Client: What is the target, and where does the antibody meet it?

Consultant: It is a VOC family protein from Actinomycetes, possibly just one domain of it. The site combines an arginine-bearing helix with a strand and loop that offer hydrophobic side chains, exposed backbone and acidic groups.

Client: The target sequence is: MIPFDTPDPRRLARWWADRLGAEVVLDADGFFCILAVPGWSTNLGFQLVESPTAGKNRVHLDLGWDEGQEREQGVAAWVDAGAEHLGQRGEADFHWDTFADPDGNQFCISSAH

The starting antibody Fv, heavy and light, is: VH: EVQLQQSGAELVKAGASVKLSCPASGLTISNFEMHWVKQRPEQGLEWIGRIVALLDRTKFDPKFQGKATITADTSSNTAYLQLSSLTSEDTAVYYCARLYIDYLDYWGQGTTLTVSS VL: DIQMTQSSSSFSVSLGDRVTITCKATEDLKYISAWYQQKPGSAPRLLISGTSTLETGVPSRFSGSGSGKDYTLSITSLQTEDVATYYCQQFHDSSVTFGGGTKLEIK

Co-folded model of the target and the binder:
Amino acid sequence: MIPFDTPDPRRLARWWADRLGAEVVLDADGFFCILAVPGWSTNLGFQLVESPTAGKNRVHLDLGWDEGQEREQGVAAWVDAGAEHLGQRGEADFHWDTFADPDGNQFCISSAH
Amino acid sequence: EVQLQQSGAELVKAGASVKLSCPASGLTISNFEMHWVKQRPEQGLEWIGRIVALLDRTKFDPKFQGKATITADTSSNTAYLQLSSLTSEDTAVYYCARLYIDYLDYWGQGTTLTVSS
Amino acid sequence: DIQMTQSSSSFSVSLGDRVTITCKATEDLKYISAWYQQKPGSAPRLLISGTSTLETGVPSRFSGSGSGKDYTLSITSLQTEDVATYYCQQFHDSSVTFGGGTKLEIK
Repeated sequence: MIPFDTPDPRRLARWWADRLGAEVVLDADGFFCILAVPGWSTNLGFQLVESPTAGKNRVHLDLGWDEGQEREQGVAAWVDAGAEHLGQRGEADFHWDTFADPDGNQFCISSAH
Repeated sequence: EVQLQQSGAELVKAGASVKLSCPASGLTISNFEMHWVKQRPEQGLEWIGRIVALLDRTKFDPKFQGKATITADTSSNTAYLQLSSLTSEDTAVYYCARLYIDYLDYWGQGTTLTVSS
Repeated sequence: DIQMTQSSSSFSVSLGDRVTITCKATEDLKYISAWYQQKPGSAPRLLISGTSTLETGVPSRFSGSGSGKDYTLSITSLQTEDVATYYCQQFHDSSVTFGGGTKLEIK
């Protein structure tokens, strides 16, 4: 399981559940939530930390665009859902987009395939 | 399919106690909060309290402290509401519901409790 | 503690009307947790979560909006089956609080 430290486990778990098409499968009084993502071999966790460490996260999720999704439409959808688009990254034939979730955790989505 | 199949209607004398049941199927109650809601005839919804079965932790609206007891049996996947020292003010429909994040997405059909003198 | 007030306890409405039901909190909220519909003899039904997210199977004529202390449930082109009582709900400090309810009645 990959836990996120967050001041609001329920809110962040809801956001990621909506983005990943997943469900919260455990909620321990809002202190800890578990999200099961379809097709993943591990779960995401969201644990209550009132003051998470500031700065860029040292580990981030690396996601893929849905099969057949046009990149610019995908970027717009994530931004409309509350992600912050930080830009397209990469060189040559390897591109990805970097985002921040509502808590500022950075993650990447690979370019359109 | 999620179902909360609440126990049938109860007719109970004033001063007695009653225990209402909320067996769940398609849902593991120990993974979530189970909440209880009261509705008197032609009245609004009143939150009674809830249980976090995993932690054996309860919380009640102050109005129901000492009146209501909420328990859960994880082996039968059932939540319970017990009401003590019944009065005519306890005549109501009682709902159980699952909390999903911060809202109640699945509701039982309700149990009608009638308290007679 | 947060209280939720629905200022109108009932409305007389006509079919096809646009109906707006309001819910006011005693403190600023980031969002309200839910709106429910309840018909006589039935349990409440979740319509909307998180101010504006429509529950699966709820007709698109329902919508939710609001910010701060003021939240609304709107029904465009009222249908016969929309005659019910509507409740707002907030979740705060592990507690659930309901508004007093707003009943719709056909003229």

How should I read the results?

Consultant: All structures and outcomes here are computed from modelled interfaces, and none is measured. Numbering runs sequentially along each chain. Antibody residues are marked heavy or light, and the rest belong to the target. Each trial is compared with the working design, the best one so far.

Client: The first trial is heavy Leu54His, in CDR-H2. What happens?

Consultant: It is predicted to bind much more weakly, so leucine stays. Heavy Leu54 only grazes the target's Leu26 and Ala28, and the histidine variant has no reliable pose. A polar ring may suit those nonpolar neighbours poorly, but so light a contact hardly explains the size of the loss.

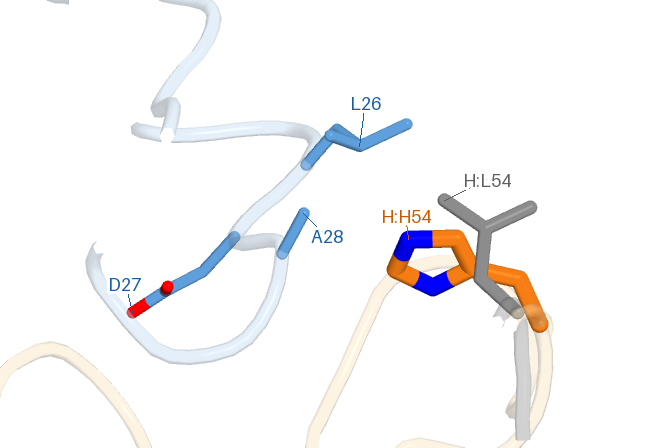
Heavy Leu54His is laid onto the earlier pose near target Leu26, Asp27 and Ala28, with the old side chain gray, the new one orange and target residues blue. Dashes in these pictures mark polar contacts in a single prediction; only those that persist from model to model count as bonds in the text.

Client: What about light Phe91Trp, in CDR-L3?

Consultant: That change is predicted to be harmful and is dropped. Light Phe91 lies against Arg10 on the target helix, and aromatic rings are good partners for arginine. Tryptophan is aromatic too, yet the model cannot place this variant with confidence. Its larger ring may not fit.

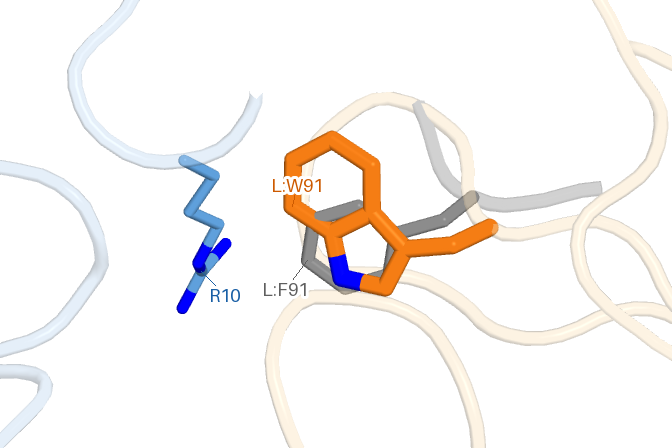
Light Phe91Trp is shown with target Arg10.

Client: And heavy Tyr100Leu, in CDR-H3?

Consultant: Predicted binding is reduced, so tyrosine remains. Heavy Tyr100 both presses against the target's Val24 and hydrogen bonds to its backbone. Leucine keeps the packing but loses the bond. Elsewhere, heavy Val52 gains contact with Ala28 and heavy Leu55 with Phe31, while heavy Ile101 loses Arg14. The extra packing apparently cannot repay those losses.

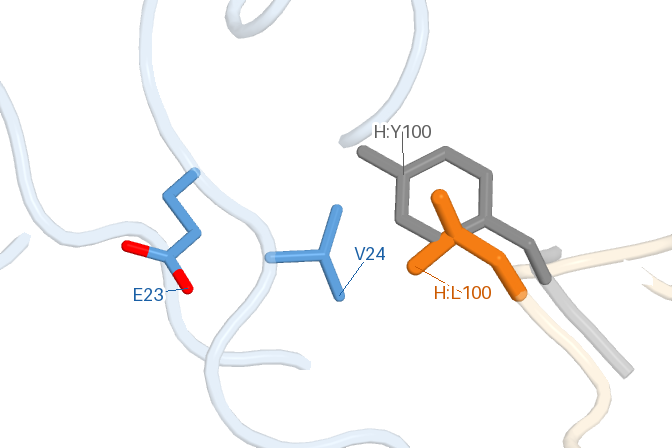
Heavy Tyr100Leu appears beside target Glu23 and Val24.

Client: How does heavy Asp102Pro fare, in the same loop?

Consultant: The variant is expected to be a far weaker binder and is discarded. Heavy Asp102 forms a salt bridge with the target's Arg14, and with proline no dependable pose emerges. Proline removes the charge and also constrains the backbone, so either effect could be responsible.

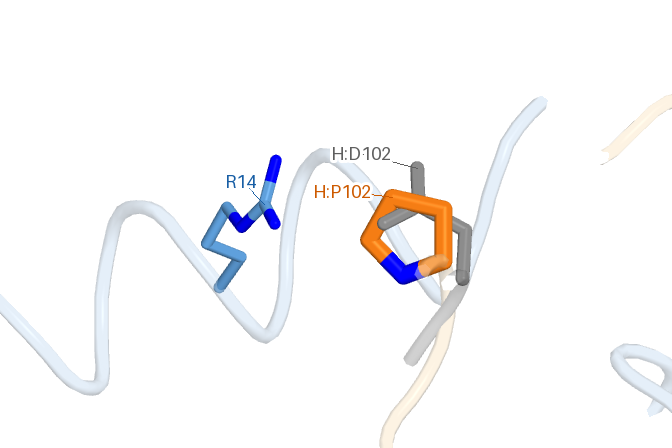
Heavy Asp102Pro is overlaid on the earlier pose with target Arg14.

Client: Suppose we combine heavy Glu33Ser in CDR-H1 with heavy Leu55Ile in CDR-H2?

Consultant: Together they are predicted to be very harmful, and the pair is rejected. Heavy Glu33 makes a salt bridge with the target's Arg10, though it also sits near the like-charged Asp29. Heavy Leu55 rests on Ala28. Serine gives up the charge, and isoleucine moves a branch closer to the backbone. The variant's pose is uncertain, and this trial cannot separate the two effects.

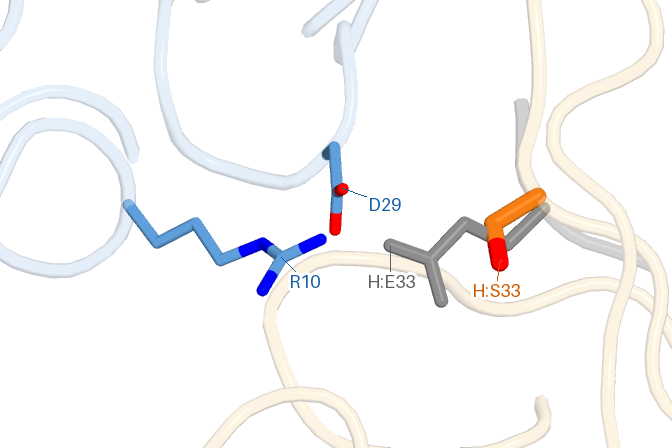
Heavy Glu33Ser is superimposed on the earlier pose near target Arg10 and Asp29.

Client: What does heavy Ile101Leu do in CDR-H3?

Consultant: It is predicted to bind more tightly and becomes the working design. Like isoleucine, leucine nestles against the target's Arg10, Arg14 and Val24, while its backbone hydrogen bonds to Arg10. The new contact is next door, where heavy Tyr100 reaches Glu23. Arginine's long hydrocarbon stem can pack with a nonpolar side chain, and leucine's shape may settle better there, though the contacts say little about why.

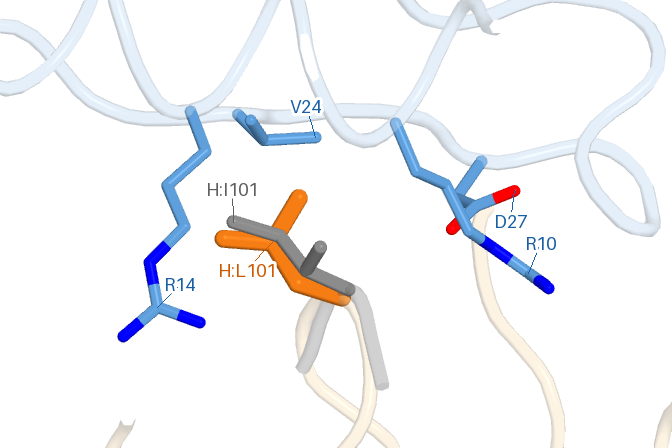
Heavy Ile101Leu is drawn among target Arg10, Arg14, Val24 and Asp27.

Client: What about heavy Glu33Ser with light Gly50Glu and light Thr53Lys, both in CDR-L2?

Consultant: Predicted binding is improved, and all three are carried forward. Light Gly50 hardly reaches the target's Arg14, whereas glutamate lies along it and forms a salt bridge. Light Thr53 has no lasting contact, but lysine pairs with Asp18, despite coming near the positive Arg14. Heavy Ser33 makes no persistent contact, giving up the bridge to Arg10 but also ending the glutamate's proximity to Asp27 and Asp29.

No single change can take the credit. Since serine is tolerated here, the earlier pair's loss may come from heavy Leu55Ile, or the new light chain contacts may be compensating for the serine.

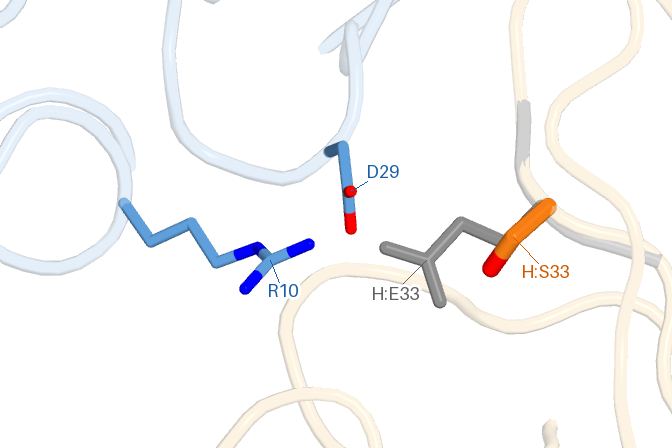
Heavy Glu33Ser is shown near target Arg10 and Asp29.

Client: Does light Leu29Ile, in CDR-L1, make a difference?

Consultant: It is predicted to be harmless but brings no gain, so the working design stands. Neither side chain engages the target steadily. Heavy Asn31 loses its hydrogen bond to the backbone of the target's Val25, with no evident cost.

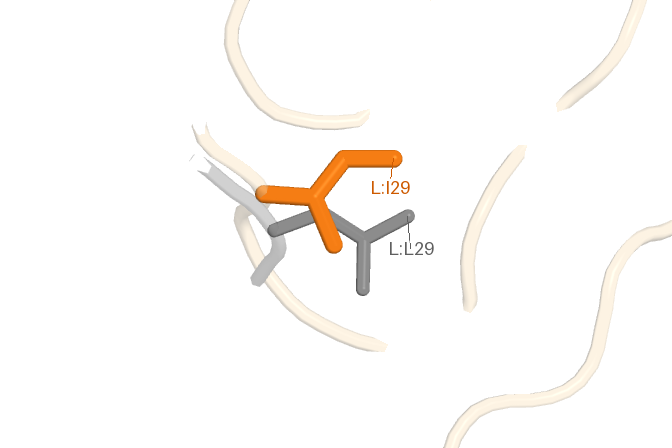
Light Leu29Ile is shown with no target residue close enough to draw.

Client: And light Lys53Asp, in CDR-L2?

Consultant: This is expected to be a weaker binder, so lysine is retained. Its salt bridge with the target's Asp18 disappears, and aspartate finds no stable partner, even with Arg14 in the vicinity. That suggests lysine's reach and attraction to Asp18 outweigh its repulsion from Arg14.

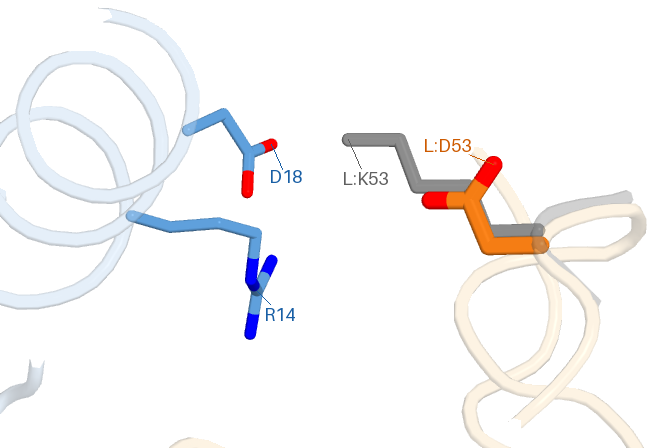
Light Lys53Asp appears with target Arg14 and Asp18.

Client: What comes of light Ile32Leu plus light Ser33Leu, in CDR-L1?

Consultant: The pair is predicted to be helpful, and both join the working design. Neither original residue holds a contact with the target. Afterwards light Leu32 just brushes Arg14, and light Leu33 still makes none. Farther off, heavy Phe32 gains packing against the target's Asp27. An indirect adjustment of the loops is plausible, but these contacts neither establish it nor show which change matters.

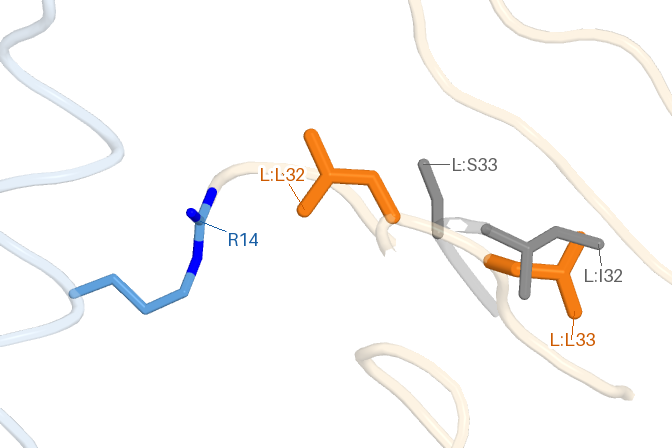
Light Ile32Leu and Ser33Leu are drawn with target Arg14.

Client: How about heavy Phe32Ile, in CDR-H1?

Consultant: Predicted binding is sharply reduced, and phenylalanine stays. Its ring spans the target strand across Val24, Val25, Leu26 and Asp27. With isoleucine, the model finds no trustworthy arrangement. Being hydrophobic is apparently not enough, probably because a shorter, branched side chain cannot cover the same surface.

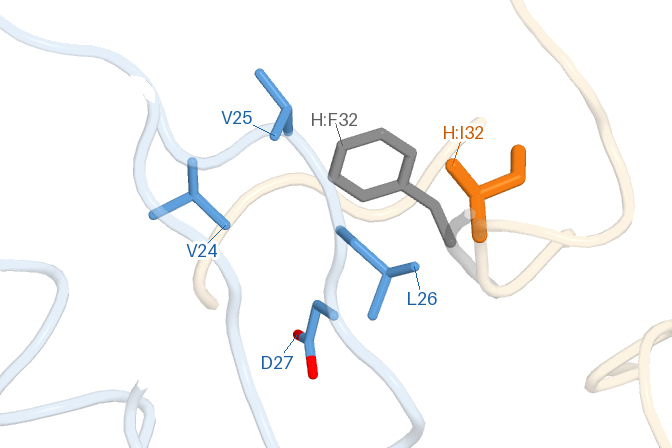
Heavy Phe32Ile is laid onto the earlier pose beside target Val24, Val25, Leu26 and Asp27.

Client: What if heavy Arg57Lys in CDR-H2 accompanies heavy Tyr100Phe in CDR-H3?

Consultant: The combination is predicted to bind far more weakly and is set aside. Heavy Arg57, which forms a salt bridge with the target's Asp29 in the starting design, has only a marginal contact with it by now. Heavy Tyr100 still hydrogen bonds to the backbone of Val24, and phenylalanine lacks its hydroxyl. That loss would fit the leucine result at this position, but with two changes and no reliable pose, it remains an inference.

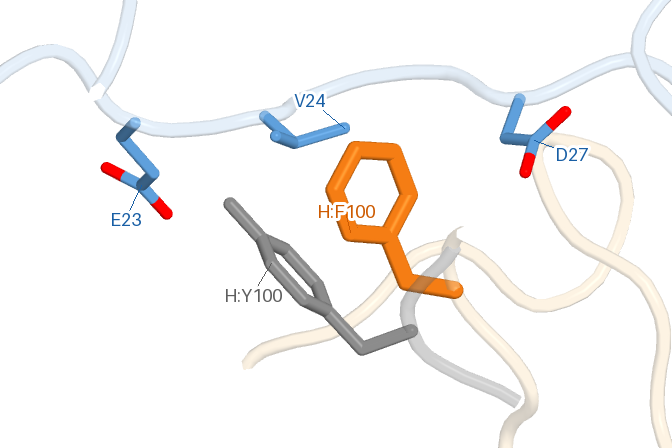
Heavy Tyr100Phe is shown with target Glu23, Val24 and Asp27.

Client: And light Lys30Asp in CDR-L1 with light Ser94Asn in CDR-L3?

Consultant: Predicted binding is essentially unchanged, so neither is adopted. Light Lys30 has no consistent contact at this stage, while aspartate forms a salt bridge with the target's Arg11. Asparagine keeps serine's hydrogen bond to Asp29 and adds one to Arg10, and light Leu32 settles against Arg14. New polar contacts need not help, perhaps because these groups must give up water to make them.

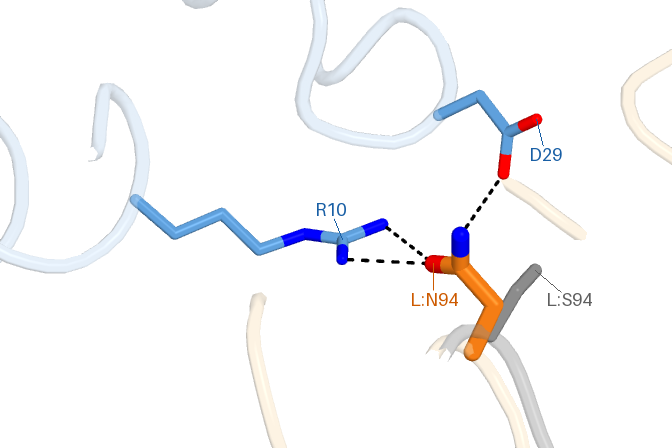
Light Ser94Asn appears between target Arg10 and Asp29.

Client: What about heavy Arg50Tyr and heavy Val52Ile, both in CDR-H2, with light Ser94Lys?

Consultant: The set is predicted to be about neutral and is not kept. Tyrosine replaces the salt bridge to the target's Asp29 with a hydrogen bond and packing. Isoleucine touches Ala28 and Asp29 as valine does. Where light Ser94 hydrogen bonds to Asp29, lysine bonds to that residue's backbone and lies against it and Phe31, but approaches the like-charged Arg10. The target loop seems to accept different partners, though gains and losses may be cancelling.

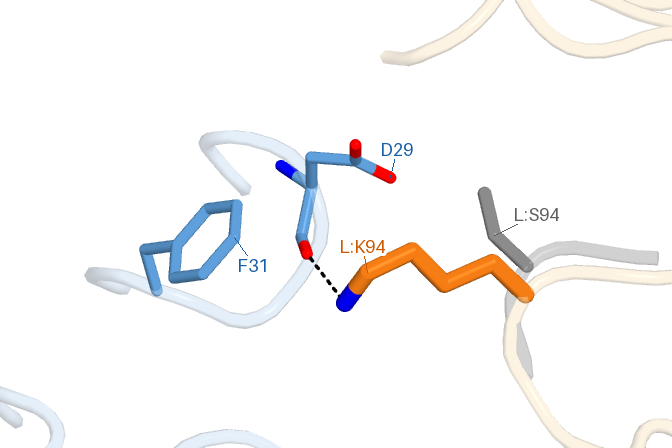
Light Ser94Lys is drawn with target Asp29 and Phe31.

Client: How does heavy Ser30Thr in CDR-H1 do with light Ser94Asn and light Ser95Thr in CDR-L3?

Consultant: They are predicted to be harmless, without a clear benefit, and the working design stays as it is. Heavy position 30 and light position 95 stay out of steady contact as either serine or threonine. Light Asn94 again adds a hydrogen bond to the target's Arg10 alongside the one to Asp29, and again the combination is no further ahead.

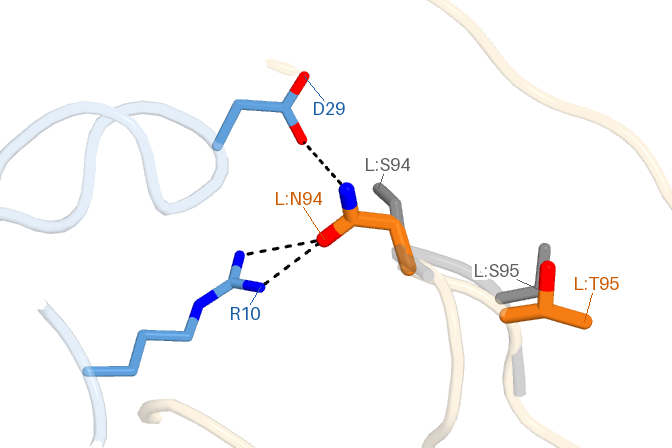
Light Ser94Asn and Ser95Thr are shown with target Arg10 and Asp29.

Client: Which design comes out best overall?

Consultant: The one carrying heavy Glu33Ser and Ile101Leu with light Ile32Leu, Ser33Leu, Gly50Glu and Thr53Lys. It is predicted to bind much more tightly than the start, and its interface is modelled with confidence.

Its sequence is: VH: EVQLQQSGAELVKAGASVKLSCPASGLTISNFSMHWVKQRPEQGLEWIGRIVALLDRTKFDPKFQGKATITADTSSNTAYLQLSSLTSEDTAVYYCARLYLDYLDYWGQGTTLTVSS VL: DIQMTQSSSSFSVSLGDRVTITCKATEDLKYLLAWYQQKPGSAPRLLISETSKLETGVPSRFSGSGSGKDYTLSITSLQTEDVATYYCQQFHDSSVTFGGGTKLEIK

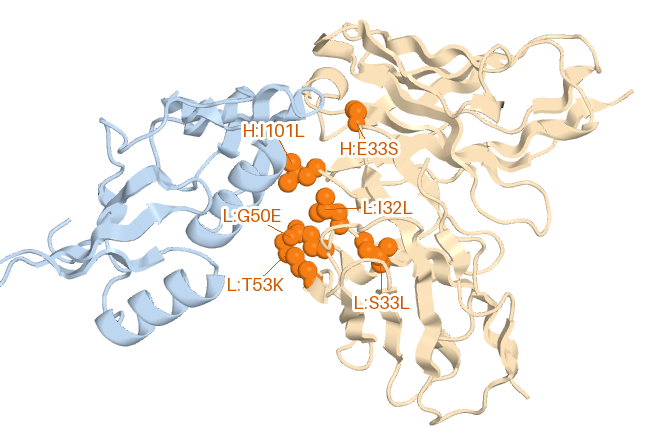
The whole final complex shows the target in pale blue and the binder in pale orange, with side chains that differ from the start as orange spheres.

Client: So what does this target want from a binder?

Consultant: Along the target strand from Val24 to Asp27, the predictions favor a broad ring at heavy 32 and a hydrogen-bonding tyrosine at heavy 100, with heavy Asn31 pairing with the backbone. Nonpolar heavy Val52, Leu54 and Leu55 cover Leu26, Ala28 and Phe31. Asp29 takes polar partners, here heavy Arg50 and light Ser94, with apparent room for alternatives.

On the helix, they favor leucine at heavy 101 against Arg10 and Arg14, phenylalanine at light 91 against Arg10, and acidic side chains at heavy 102 and light 50 for Arg14. Lysine is preferred to aspartate at light 53, although its bridge to Asp18 is not among the final model's contacts. The leucines at light 32 and 33 are favored as a pair, for unclear reasons.

The predictions argue against histidine at heavy 54, tryptophan at light 91, proline at heavy 102, and replacing the rings at heavy 32 or 100 with branched aliphatic side chains. They also give no reason to expect that extra polar contacts around Arg10 and Arg11 will be enough to strengthen binding.